Designing a Minibinder for a Polyhydroxyalkanoic Acid Synthase

Our target is a bacterial polyhydroxyalkanoic acid synthase, or possibly one domain of it.

Here is its sequence: MATKSYRFEHKLDIDTALARLMPVLDSISLQYSLEKDMLAPQRVKYSRSGVDADVQVTDKEVVITVDLSWFLEKAIRSRVEDSLHKGIPPLLRS

The site includes a helical stretch bearing W70, F71, L72, K74, A75, I76 and R79, along with Y32 on another helix, S33 in a loop and R48 on a strand.

We start from this 89-residue minibinder: NLLADLKELRSEIESYKASSGNQELFIYIQIIEYLIEQVKDSDADIAASLRSLRSLVYAAASASSKAEYRRYYRRVISNLDRIIEKASQ

Folding the sequences together gives this model.
């Protein structure tokens, strides 16, 4: 398994950040058949065999930790990074 | 190594043989595209075979019934086994 964390600063309150992020994350999770687990009101995990995506929202940042099996790491890591860097910041703008 | 990657893909897809969640196969489209990019300049025949496999996986993932899913799933496995045989030579 290969694990990387991605941090995105924001100036929103936590509820606003979650309200913008959750529909997008849920849509991606449906596309890839990920199981959703709300670990806390501001922390959600999406998982399937070979994928673990942990999303935690604080008052200052969103931290997304993506753990991929070796096979998926080499096949999709670049696409995951591109999607996060292009997709998350627009959701977090005031 | 292409052969090892194809065998791992086969192992991954086999785990969905009895799956009621056929949409779980959509991630393998991206893996097949990765494999196509790895071989397109060195083995056009395997690249073409991988493009055919991609179409079958898409059809299985988007199947509207269990019977349709099983028919495409069998074709996915059969096609993938032929590609593995080609890569073994």
């Amino acid at each position: 398994m290969a694990t990387k964390s991605y941090r995105f600063e924001h100036k929103l309150d936590i509820d606003t950040a979650l309200a913008r992020l959750m529909p997008v994350l849920d849509s991606i999770s449906l596309q890839y058949s990920l199981e959703k687990d709300m670990l806390a009101p501001q922390r959600v995990k999406y998982s399937r065999s070979g994928v673990d995506a942990d999303v935690q929202v604080t008052d200052k940042e969103v931290v997304i930790t993506v753990d991929l099996s070796w096979f998926l790491e080499k096949a999709i890591r670049s696409r995951v990074e591109d999607s996060l860097h292009k997709g998350i910041p627009p959701l977090l703008r005031s | 190594n292409l052969l090892a990657d194809l065998k791992e893909l086969r192992s991954e897809i086999e785990s969905y043989k009895a799956s009621s969640g056929n949409q779980e196969l959509f991630i393998y489209i991206q893996i097949i595209e990765y494999l196509i990019e790895q071989v397109k300049d060195s083995d056009a025949d395997i690249a073409a075979s991988l493009r055919s496999l991609r179409s079958l996986v898409y059809a299985a993932a988007s199947a509207s019934s269990k019977a349709e899913y099983r028919r495409y799933y069998r074709r996915v496995i059969s096609n993938l086994d032929r590609i593995i045989e080609k890569a073994s030579q």

Every structure and outcome here is computed rather than measured, with the effect of each change inferred from a model of the complex. Each candidate is built from the best design so far, the incumbent, and compared with it. Substitutions are always in the binder, and the residues they touch belong to the target.

We begin with E to P at position 8 and Y to F at position 28. The glutamate, in helix 1, rests against F71, while the tyrosine, in helix 2, hydrogen-bonds to R48. The pair is expected to hurt, and the model finds no reliable placement. Proline may disrupt the helix, though the lost hydroxyl could also contribute.

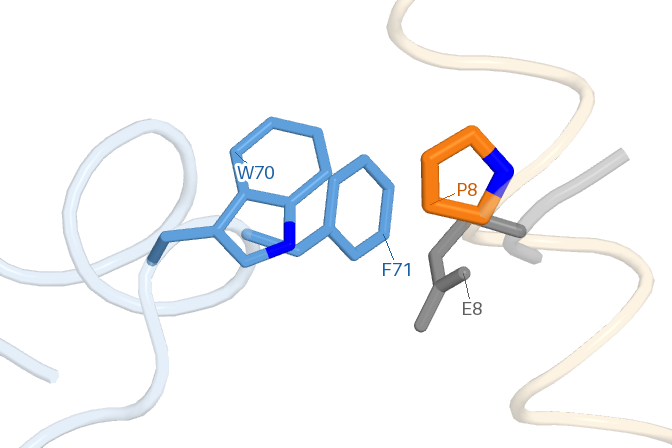
E to P at position 8 near target W70 and F71, with the old side chain gray, the new one orange and target residues blue. These views use one predicted model apiece and draw its polar contacts as dashes; the text follows the consensus of the predictions, so the two can differ.

Next come E to D at position 8, again beside F71, and I to L at position 31, where isoleucine meets F71, L72 and A75. Predicted affinity decreases sharply, with no dependable pose. Both changes look conservative, but either shorter reach or different branching could spoil the fit.

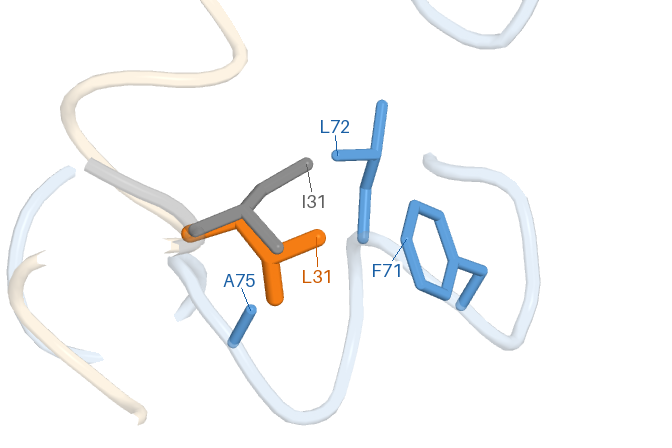
I to L at position 31, with target F71, L72 and A75.

Now take D to M at position 5, in helix 1. The aspartate touches F71 and forms a salt bridge with K74. This candidate comes out ahead in the prediction and becomes the incumbent. Methionine lies against W70, F71 and K74, and binder E8 now reaches W70 too. Covering the aromatic rings with a flexible, nonpolar chain seems worth more than the salt bridge.

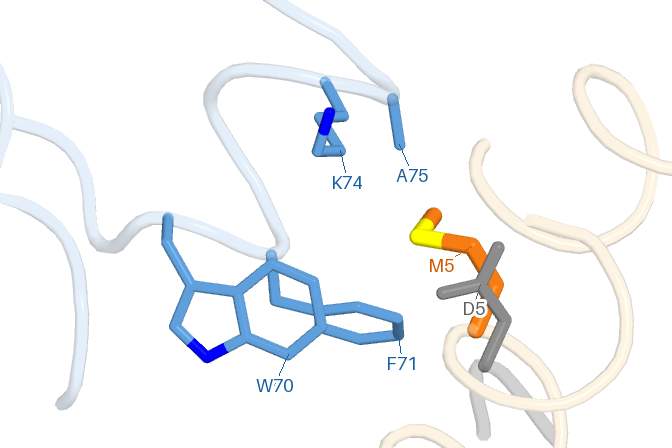
D to M at position 5, with target W70, F71, K74 and A75.

Consider I to P at position 27, where helix 2 presses against Y32 and L72. This is expected to hurt badly, and the complex becomes uncertain. Proline offers less hydrophobic bulk and cannot donate a backbone hydrogen bond, so both packing and helix probably suffer.

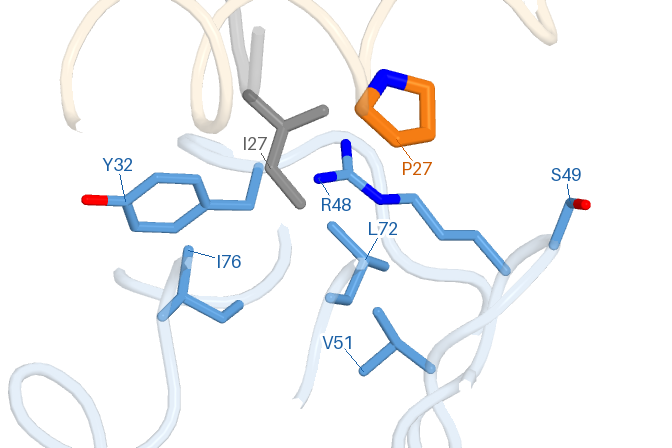
I to P at position 27, with target Y32, R48, L72 and I76 among those drawn.

Then comes Y to N at position 28, whose ring now only grazes R48 and F71. Predicted affinity is about unchanged, so the incumbent stays. Asparagine makes no lasting contact. Binder L9 and E12 leave F71 and E24 loses its bond to R48, but E12 forms a salt bridge with R48 and binder F26 meets Q31 and Y32. These shifts may cancel out.

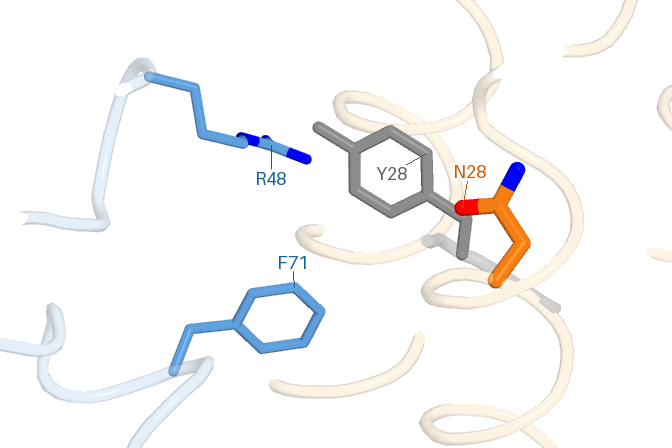
Y to N at position 28, with target R48 and F71.

The next candidate combines I to R at position 31, over F71, L72 and A75, with E to R at position 33, the salt-bridge partner of R79. It falls far behind in the prediction, without a credible pose. One arginine brings charge to a nonpolar patch and the other faces a like charge, so either could be responsible.

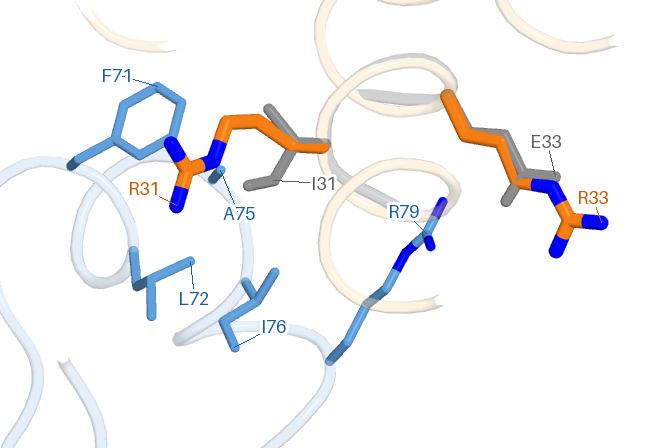
I to R at position 31 and E to R at position 33, laid onto the earlier design's pose, with target F71, L72, A75, I76 and R79.

We turn to M to S at position 5 and Q to M at position 30. The methionine covers W70, F71 and K74; the glutamine, in helix 2, hydrogen-bonds to Y32 and leans on it and R79. Predicted affinity decreases steeply, and no placement is convincing. Serine probably leaves the aromatic rings uncovered, but we cannot separate the two effects.

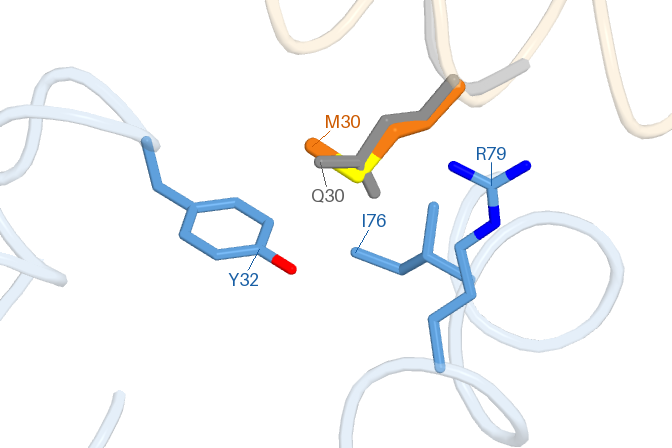
Q to M at position 30, with target Y32, I76 and R79.

Now we pair E to S at position 8, beside W70 and F71, with E to V at position 24, which touches S33 and makes a backbone hydrogen bond with R48. These are expected to hurt, and the pose is again unresolved. Serine may be too short, or valine may sit poorly at the start of helix 2.

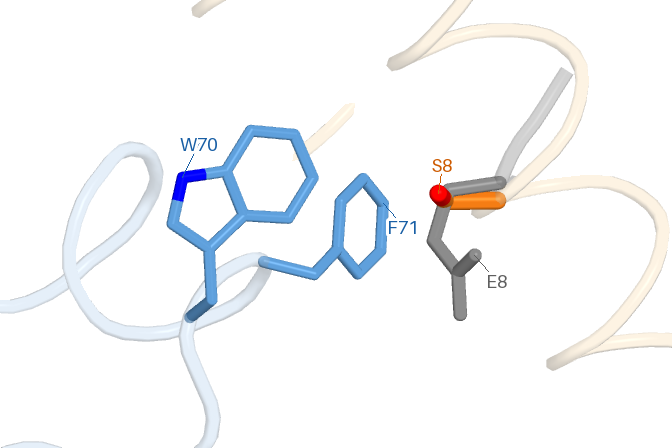
E to S at position 8, with target W70 and F71.

Those same glutamates, with the same contacts, change again: E to Q at position 8 and E to K at position 24. Predicted affinity increases, and both substitutions join the incumbent. The contacts stay the same, so they do not explain the gain. Keeping long side chains while shedding negative charge may matter.

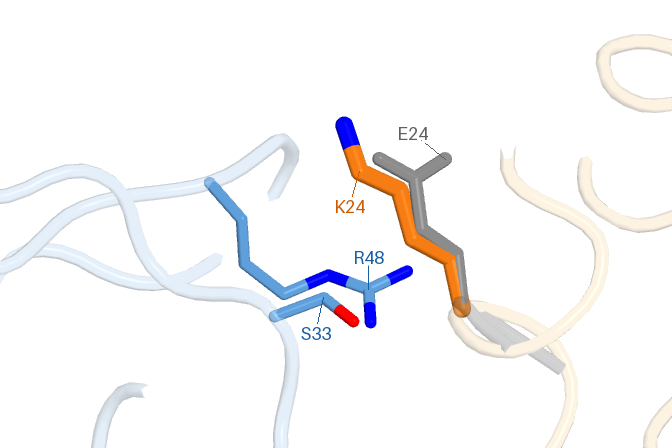
E to K at position 24, with target S33 and R48.

Next are Q to L at position 23, which just brushes S33, and I to M at position 27, against Y32 and L72. The candidate comes out behind in the prediction. Leucine only skims target L30, Q31 and S33. Methionine adds R48 to its neighbors, but binder K24 loses its backbone bond to R48 and binder Y28 loses a contact with F71. The longer chain may nudge the helix out of place.

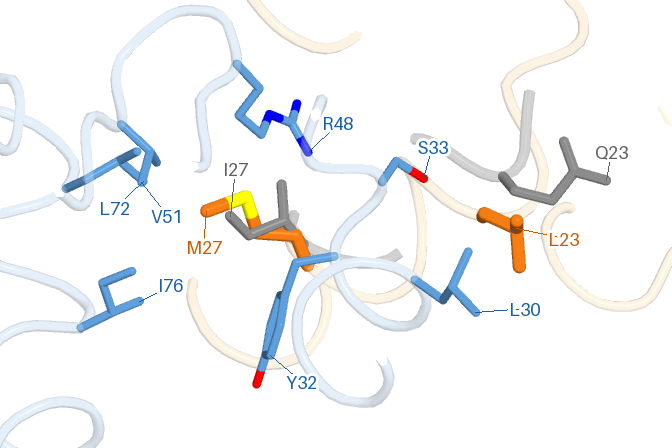
I to M at position 27 and Q to L at position 23, with target L30, Y32, S33, R48 and L72 among those drawn.

Take M to V at position 5, over W70, F71 and K74, together with I to Y at position 27, against Y32 and L72. This is expected to hurt greatly, and the model cannot settle on an arrangement. Valine may lack the reach, tyrosine may crowd its pocket, or both.

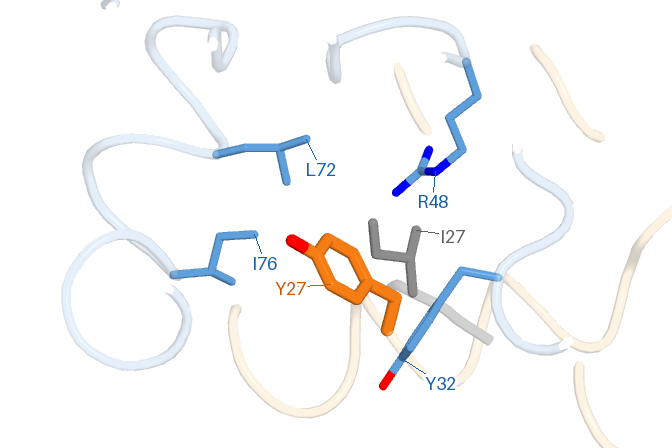
I to Y at position 27, with target Y32, R48, L72 and I76.

Then we have E to V at position 12, in helix 1 against F71, and K to Q at position 24, by S33 and R48. The prediction is roughly a tie, and neither is kept. Both new residues preserve the old contacts, and binder Y28 regains its hydrogen bond to R48. Neither position seems to require a charge.

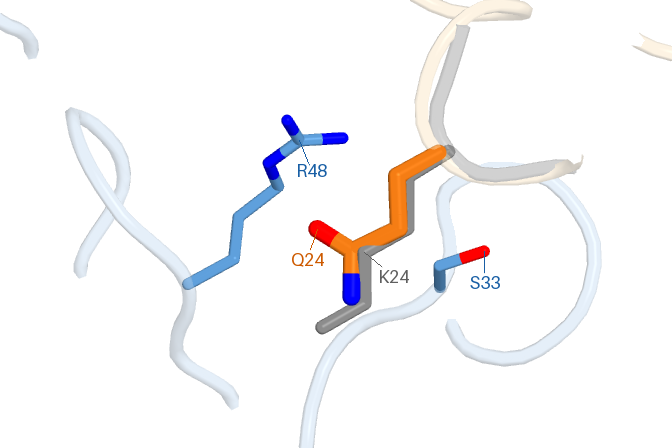
K to Q at position 24, with target S33 and R48.

What about Y to R at position 34, where the ring lies against K74 and A75 from helix 2? Predicted affinity decreases dramatically, leaving no trustworthy pose. Arginine probably loses the ring's broad packing surface while putting positive charge beside K74.

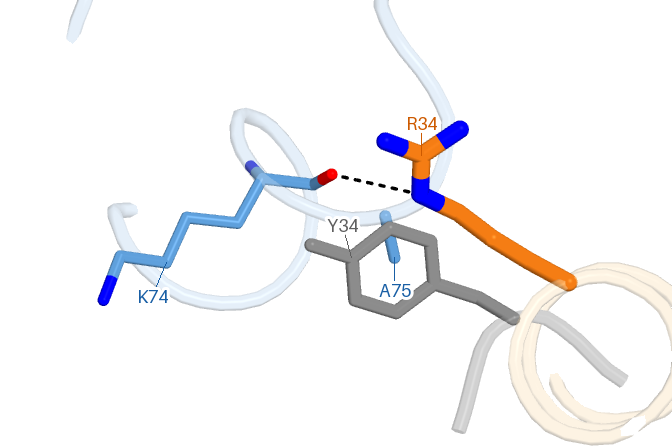
Y to R at position 34, with target K74 and A75.

Another tyrosine changes with Y to L at position 16, in helix 1, where it hydrogen-bonds to R48. This is expected to make little difference, and the incumbent stands. Leucine has no consistent contact with the target, suggesting that the bond contributes little.

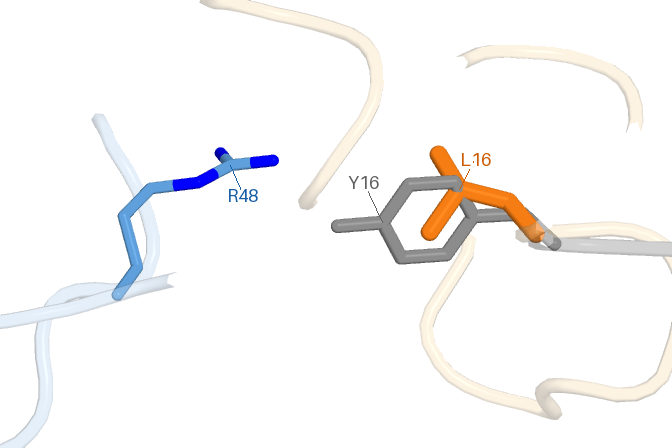
Y to L at position 16, with target R48.

Now come K to R at position 24, by S33 and R48, and Q to L at position 30, which hydrogen-bonds to Y32 and touches R79. This candidate comes out far ahead in the prediction, and both are carried forward. Arginine keeps the lysine's contacts, while leucine gives up the hydrogen bond and nestles against Y32 and I76. That hydrophobic fit is a plausible cause, though neither substitution appears alone.

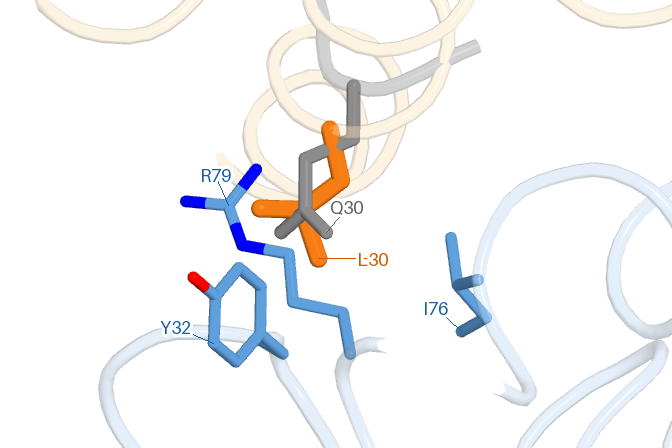
Q to L at position 30, with target Y32, I76 and R79.

We return to helix 2 for I to V at position 31, where isoleucine currently touches F71 and L72. The substitution is expected to help, and we keep it. Valine meets F71 and A75. A smaller side chain with the same branching near the backbone may let the helix seat more closely.

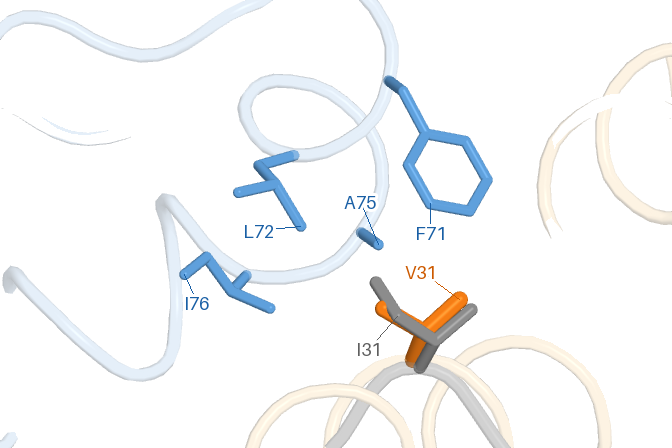
I to V at position 31, with target F71, L72, A75 and I76.

That makes this candidate the best overall, far ahead of the start in the prediction and with a confidently modelled interface. It carries binder M5, Q8, R24, L30 and V31.

Its sequence is: NLLAMLKQLRSEIESYKASSGNQRLFIYILVIEYLIEQVKDSDADIAASLRSLRSLVYAAASASSKAEYRRYYRRVISNLDRIIEKASQ

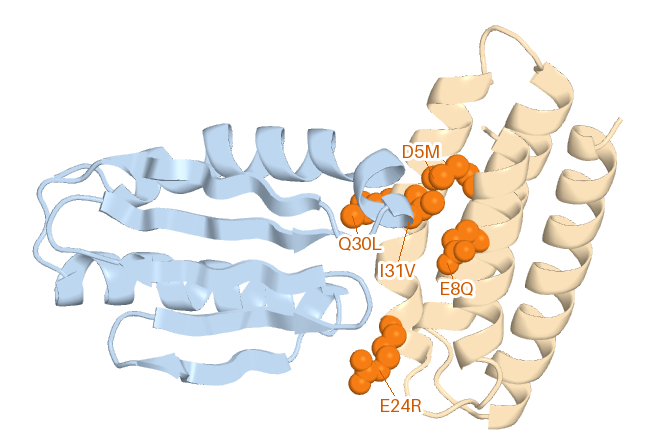
The final complex, with the target pale blue, the binder pale orange and side chains that differ from the start as orange spheres.

So what does this target want? The predictions favor nonpolar side chains fitted to two patches. Around target W70, F71 and A75, they favor a long methionine at binder position 5, a compact valine at 31 and tyrosine at 34, supported by Q8 and L9. Around target Y32, L72 and I76, they favor isoleucine at 27 and probably leucine at 30. Binder E33 retains its salt bridge to R79, and position 24 accepts long polar residues while its backbone bonds to R48. Binder positions 12, 16 and 28 appear more forgiving.

The predictions disfavor proline in the contacting helices and arginine at 34. With less certainty, since these changes came in pairs, they also disfavor short side chains at 5 and 8, longer or bulkier ones at 27, leucine at 31, and positive charge at 31 or 33.